# Substitutions in a minibinder against a Sphingomonas VbhA domain protein

The target was an antitoxin VbhA domain-containing protein from an unclassified Sphingomonas.

Target sequence: MNVYRQIKTQPISADEAAHRLRSVDFARGSVRYEGFTLSPEVEAINRRYVAGELTSDEHVEAIKALYV

Starting binder sequence: MSEEEELKEREEFAKLLKEVIKEAKKKAKKIKSYKEAKEQGVKLIEKAIEKHKNASDTMKAVFFAFAPPVVMIIFLRAQ

Structure prediction before any mutation:
């Protein structure tokens, strides 16, 4: 990770970030298994969540804003 | 988080996703507009998550990221 990315991110632990990534990856697989594909807009919000830029509540609200 | 807790989280996600798909199919016959689909989709997902109050903050956030596109497609295909 370069120094510029460290300055921008809110501190979540490496363990928390890894858990968020595994959870997002599992969920994507589950949804694809059911026959659905996520939009680029949702994936962009998911990347911010995994990076620690959004709390869980902020993640939910960002997704809700795409849908009303 | 332990490996067992994470496995339970994944199992609960899968169960909740199947429940939401089932409920969306039932409700789809009553959806008459794109605006209604969006509003009812969010409400359906919020109700489903509320019923699983032991779910972690991570599971809730992730579920809310992935369930709305699924529900929306189900609603729109029923048109």
């Amino acid at each position: 990770m370069n120094v510029y990315r460290q300055i921008k991110t809110q501190p979540i632990s490496a363990d928390e970030a890894a858990h968020r990534l595994r959870s997002v990856d599992f969920a994507r697989g589950s949804v694809r298994y059911e026959g659905f594909t996520l939009s680029p807009e949702v994936e962009a919000i998911n990347r911010r969540y995994v990076a620690g830029e959004l709390t869980s509540d902020e993640h939910v609200e960002a997704i809700k804003a795409l849908y009303v | 988080m332990s490996e067992e807790e994470e496995l339970k989280e994944r199992e609960e996600f899968a169960k909740l996703l199947k429940e939401v798909i089932k409920e969306a199919k039932k409700k789809a016959k009553k959806i008459k507009s794109y605006k209604e689909a969006k509003e009812q989709g969010v409400k359906l997902i919020e109700k489903a998550i509320e019923k699983h109050k032991n779910a972690s903050d991570t599971m809730k956030a992730v579920f809310f990221a992935f369930a709305p596109p699924v529900v929306m497609i189900i609603f729109l295909r029923a048109q």

All structures here were computed rather than measured, so every effect on binding is a prediction.

## Binder helix 1 and the patch around target V31

The first trial, E9H, replaced a glutamate in binder helix 1 that hydrogen-bonded to target H19. The variant ranked worse than the start, which remained the working design. H9 made no lasting target contact, suggesting that histidine was a poor stand-in for the carboxylate.

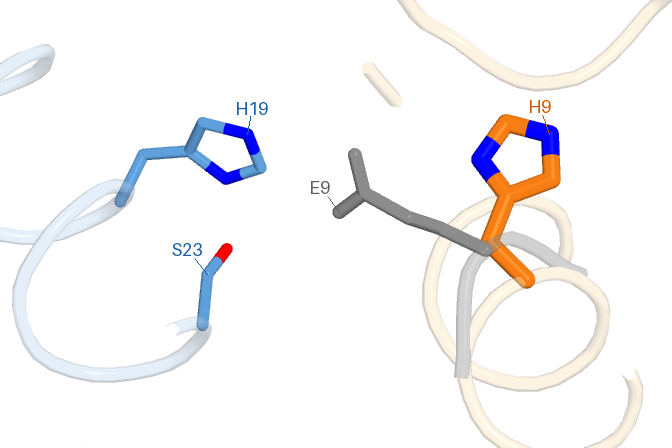
E9H near target H19 and S23, with the old side chain in gray, the new one in orange and target residues in blue. Throughout, dashed lines are the polar contacts of just the one model drawn; the text follows the consensus of the predictions, so the two can differ.

L17F changed a helix 1 leucine that lay against target S30 and V31. It ranked worse. F17 touched only V31, and binder F13 also lost target S30, so the larger ring may have disturbed the fit along this helix.

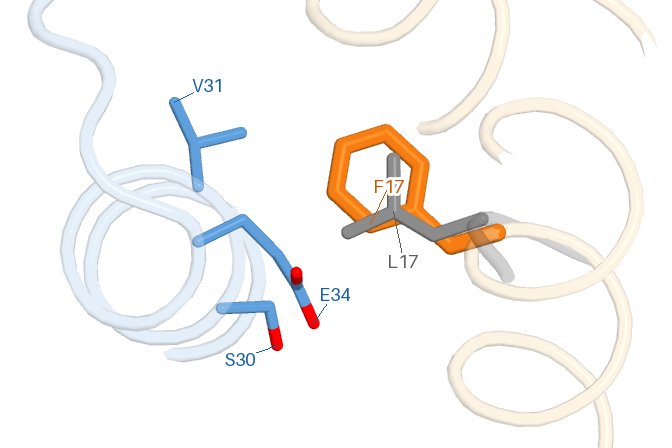
L17F with target S30, V31 and E34.

E9R put arginine in place of the glutamate bonded to target H19, and the result ranked worse. The binder could not be placed reliably on the target, leaving no contacts to explain the effect of reversing the charge.

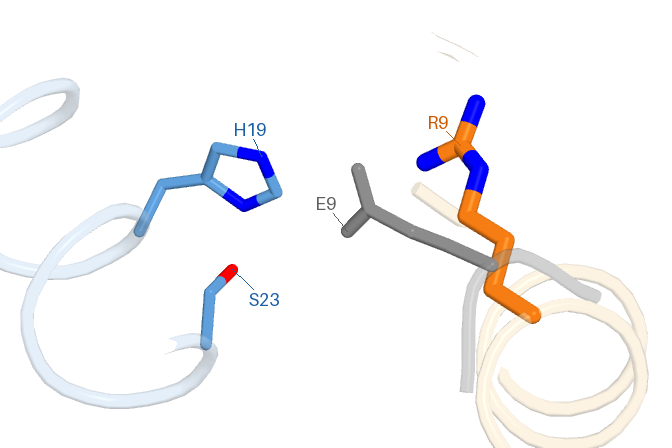
E9R with target H19 and S23.

In binder helix 3, V70T altered a valine that rested on target V31 and F36. This ranked worse than the working design. T70 kept F36 but lost V31, probably because a hydroxyl suited this nonpolar patch less than the methyl it replaced.

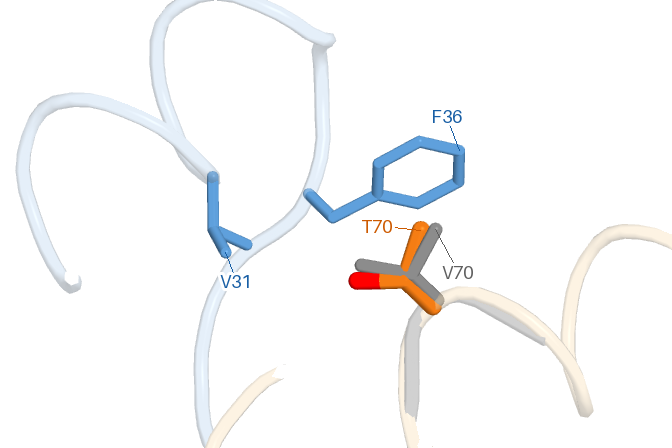
V70T with target V31 and F36.

E6L replaced the helix 1 glutamate that lay against target R22 and formed a salt bridge with it. The ranking worsened. L6 only grazed target H19 and R22, and the missing charge pair was the likely cost.

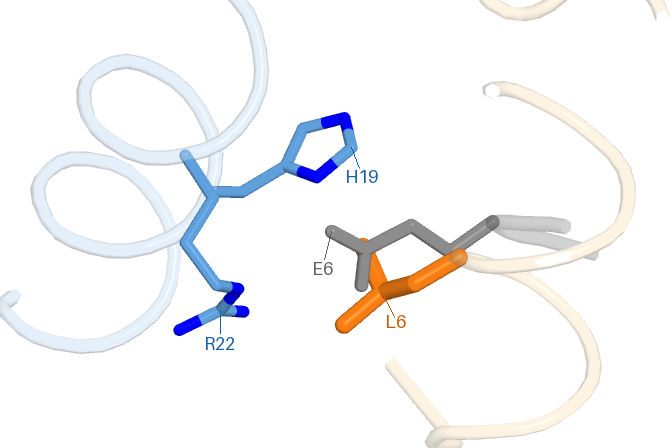
E6L with target H19 and R22.

## The binding faces of helices 3 and 1

A65F enlarged a helix 3 alanine that touched target I63. The variant ranked worse, even though F65 reached target V42, I45, N46 and H59 as well as I63. Binder T58 lost its hydrogen bond to target Y49, and binder P69 lost target L38. The ring may have gained its contacts by shifting how the helix sat.

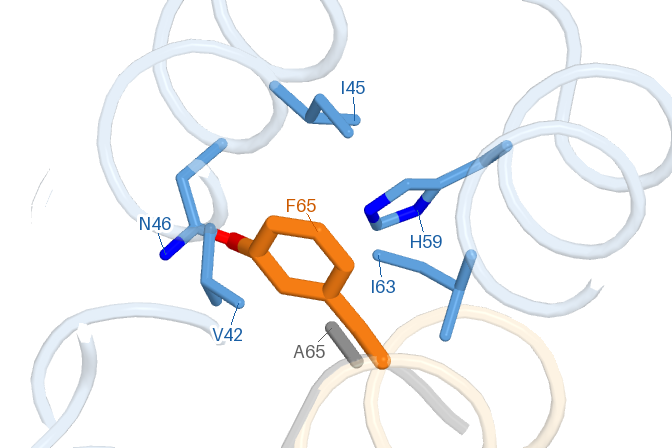
A65F with target V42, I45, N46, H59 and I63.

E9N offered target H19 a shorter, neutral amide in place of its glutamate partner. It ranked worse, and N9 found no stable contact. All three replacements at this position had removed the negative charge, which suggested that an acidic side chain suited it.

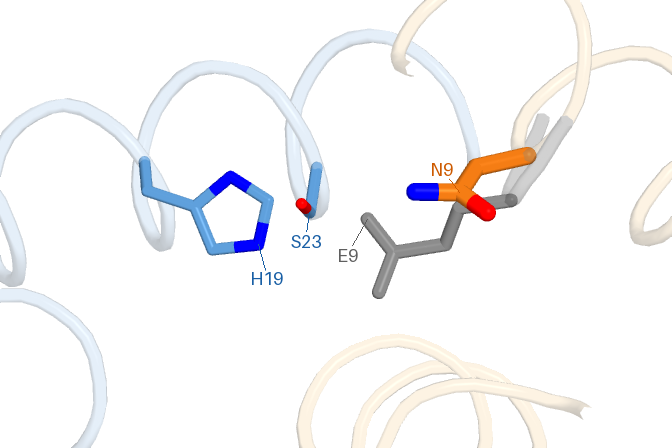
E9N with target H19 and S23.

V70W placed a bulky ring where binder valine met target V31 and F36. This substitution ranked worse. W70 touched target V31 and E34 but not F36, while binder F13 lost target S30 and binder L17 lost target S30 and V31. Taken with V70T, the result implied that position 70 needed to be both compact and nonpolar.

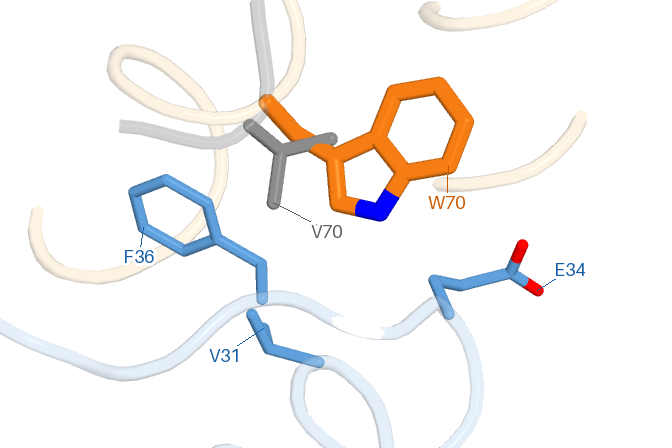
V70W with target V31, E34 and F36.

## Around target K64 and F36

V42A shortened a valine in binder helix 2 that only brushed target K64. The ranking was essentially unchanged, and the substitution was not kept. A42 had no persistent contact. The salt bridge from binder E46 to target K64 disappeared, as did the hydrogen bonds from binder E9 and T58 to target H19 and Y49, respectively. Loss of the H19 bond alone therefore seemed insufficient to explain the position 9 results.

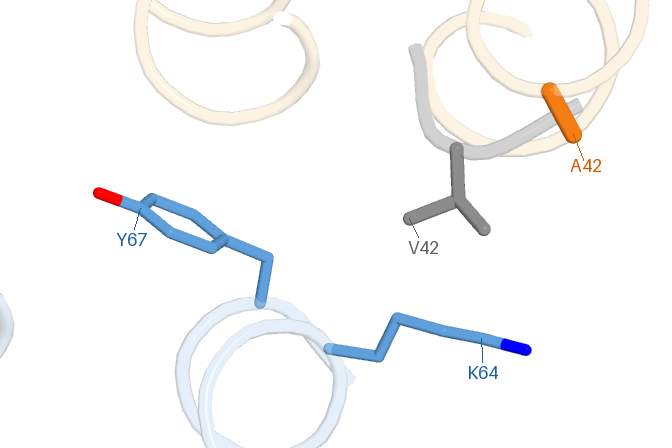
Binder V42A with target K64 and Y67.

I73H exchanged a helix 3 isoleucine that leaned on target F36. It ranked about level with the working design and was set aside. H73 still met F36, so this contact appeared to tolerate a more polar ring, although binder L17 lost target S30 and V31 and binder P69 lost target Y67.

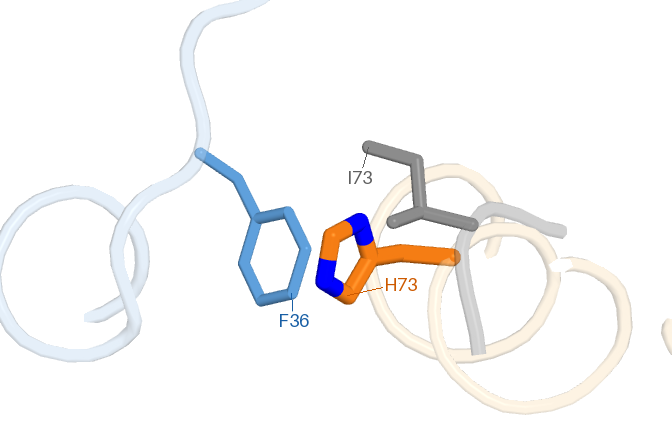
I73H with target F36.

## The phenylalanines facing target A27

F13K introduced lysine where a helix 1 phenylalanine covered target F26, A27 and S30. The variant ranked far worse, and no dependable bound arrangement emerged. A charge on this largely nonpolar surface was a plausible cause, but there were no contacts to confirm it.

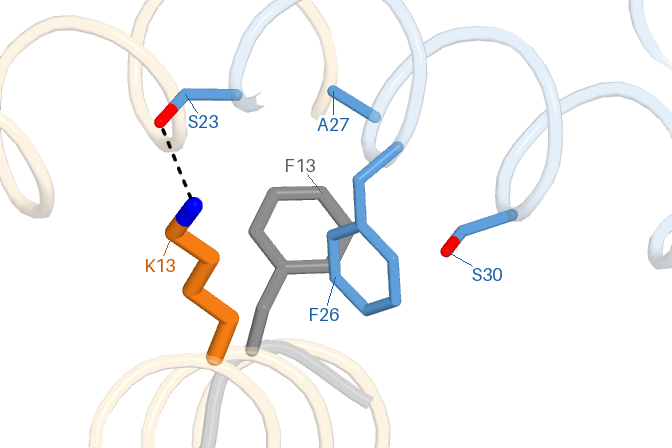
F13K with target S23, F26, A27 and S30.

F66E replaced the helix 3 ring nestled among target V24, A27, R28, V31, L38 and N46. It ranked worse. E66 hydrogen-bonded to N46 but kept its packing only with A27 and L38. The new bond probably could not repay the lost nonpolar contact and the burial of a charge.

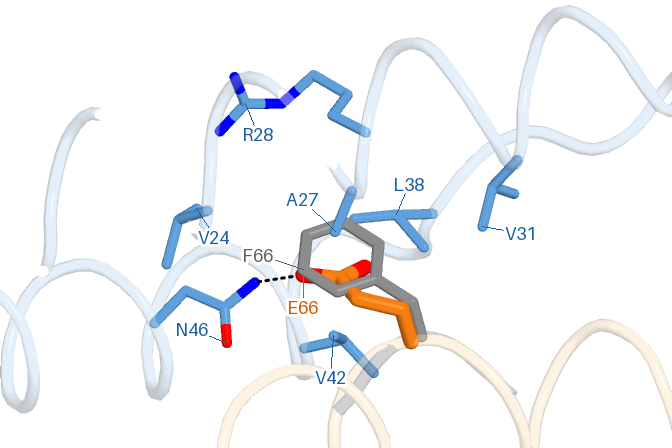
F66E with target V24, A27, R28, V31, L38, V42 and N46.

F13D substituted a short acid for the binder ring on target F26, A27 and S30. The design ranked worse. D13 retained only F26, while binder A61 lost target Y49 and binder F66 lost target V24 and R28. With both charges disfavored, position 13 appeared to depend on a large hydrophobic side chain.

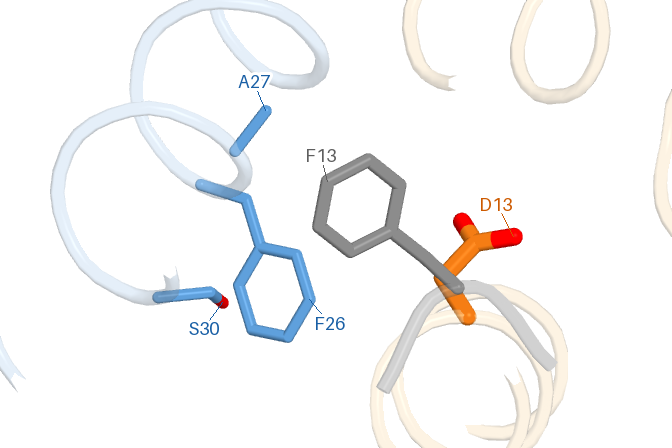
F13D with target F26, A27 and S30.

F66Y added a hydroxyl to the ring surrounded by target V24, A27, R28, V31, L38 and N46. It ranked worse, although Y66 kept all those neighbors and gained a hydrogen bond to N46. The contacts did not explain this, but stripping water from the hydroxyl may have cost more than the bond returned.

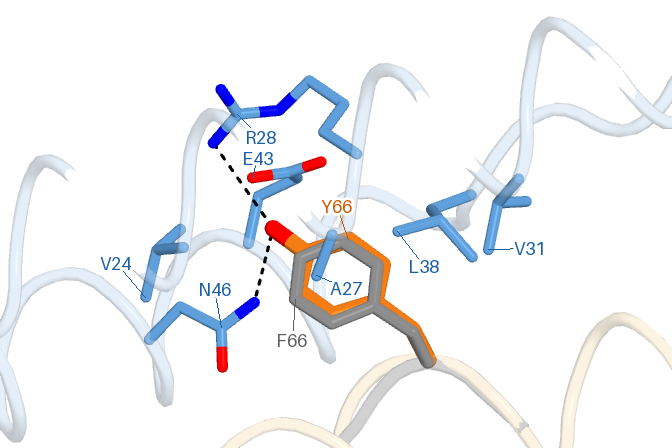
F66Y with target V24, A27, R28, V31, L38, E43 and N46.

## The target's C-terminal region and the loop around L38

V42S put serine in place of the binder valine that lightly touched target K64. It ranked about the same, so the start remained the working design. S42 made no consistent contact, and binder E46 and F64 both lost their contacts with target K64. As with alanine, the side chain at position 42 seemed to matter little.

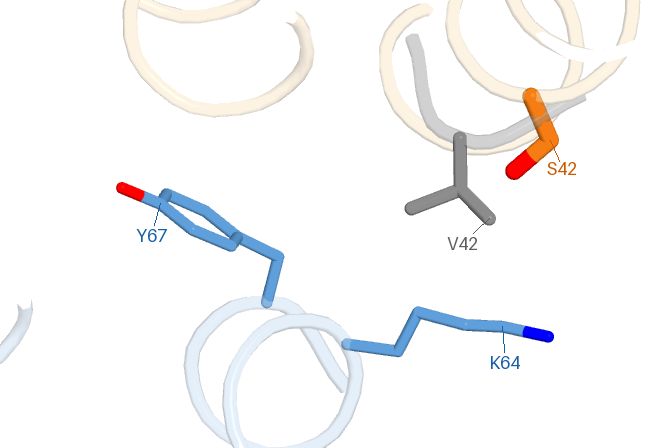
Binder V42S with target K64 and Y67.

P69N replaced a helix 3 proline that sat against target L38 and Y67. The variant ranked better and became the working design. N69 hydrogen-bonded to the backbone of target T37, and its own backbone bonded to target Y67, while binder T58 lost its bond to target Y49. Asparagine supplies a polar side chain and a backbone NH, both absent in proline, which likely suited these target loops.

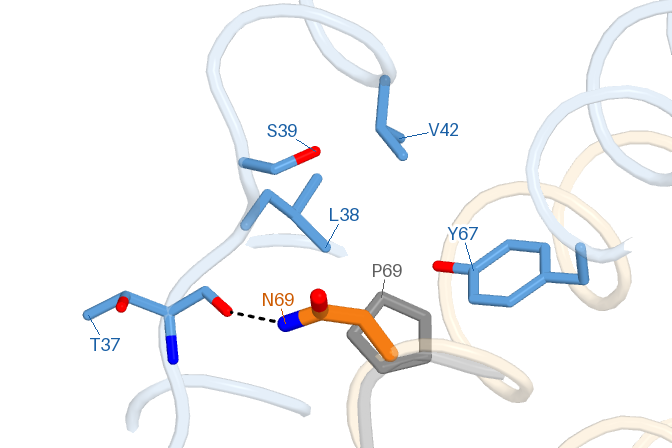
P69N with target T37, L38, S39, V42 and Y67.

On the P69N background, A61S added a hydroxyl to a helix 3 alanine that touched target Y49, S56 and H59. This ranked far better and was carried forward. S61 stayed against S56 and H59 and formed a hydrogen bond to H59, and the bond from binder T58 to target Y49 returned. Serine was probably small enough to fit while satisfying a polar neighbor.

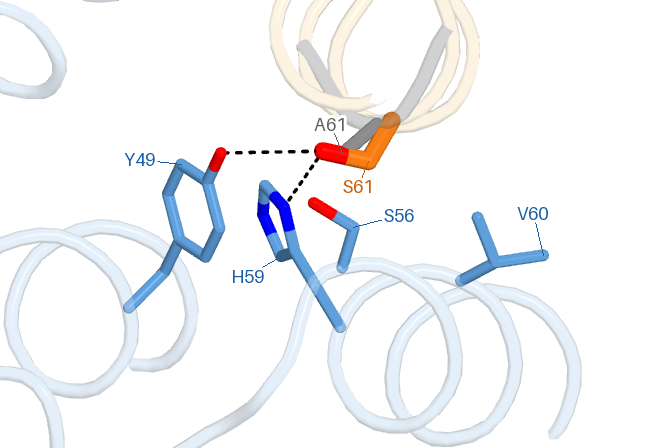
A61S with target Y49, S56, H59 and V60.

F64V reduced a helix 3 ring that spanned target V60, I63 and K64. It ranked far worse than the working design, so phenylalanine stayed. V64 reached V60 and I63 but not K64. Less buried surface and valine's weaker preference for helices may both have contributed.

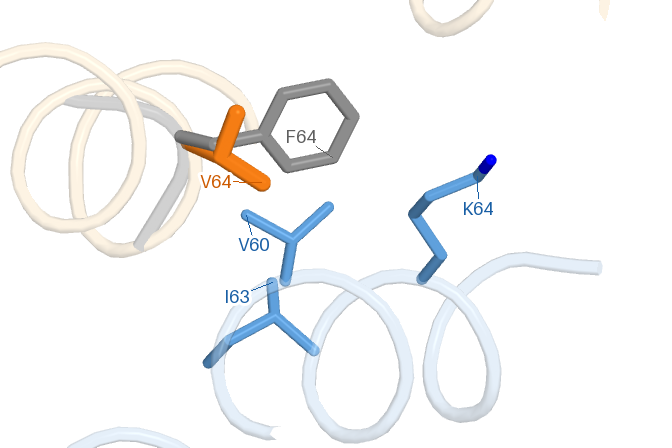
F64V with target V60, I63 and K64.

P68L exchanged a helix 3 proline that contacted target Y67. It ranked better and joined the working design. L68 still met Y67, and binder Y34 now lay against target Y67 and V68. Binder K38 moved its hydrogen bond from the backbone of target V68 to that of target K64, while binder E6 and E9 lost contact with target H19. Leucine may have made helix 3 more regular and helped helix 2 settle against the target's C-terminus.

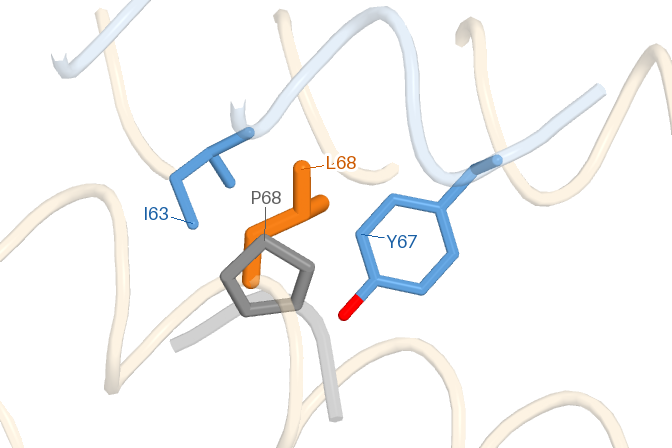
P68L with target I63 and Y67.

## The interface as a whole

The best design was A61S/P68L/P69N. It ranked far better than the start, and its interface was predicted with confidence.

Final binder sequence: MSEEEELKEREEFAKLLKEVIKEAKKKAKKIKSYKEAKEQGVKLIEKAIEKHKNASDTMKSVFFAFALNVVMIIFLRAQ

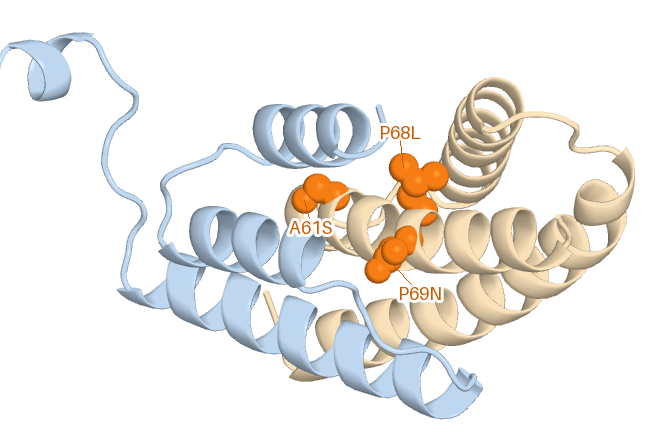
The final complex, with the target in pale blue, the binder in pale orange and the side chains of A61S/P68L/P69N as orange spheres.

In this model, binder S61 hydrogen-bonded to target Y49 and H59. Binder N69 touched target L38 and V42 and bonded to target Y67 and to the loop backbone, now at target S39 instead of T37.

The predictions favored a binder whose interface rested on phenylalanines: F13 over target F26, A27 and S30, F64 across target V60, I63 and K64, and F66 among target V24, A27, R28, V31 and L38. Around these, they favored nonpolar side chains of modest size at binder positions 17, 65 and 70, and glutamates at 6 and 9, although the E9 bond was absent from the final model. They also favored a small hydroxyl at 61, and leucine at 68 and asparagine at 69 over proline. Binder positions 42 and 73 tolerated the substitutions tried. The changes to avoid, by these predictions, were a charge at 13 or 66, a hydroxyl at 66 or 70, extra bulk at 17, 65 or 70, and shrinking 64 to valine.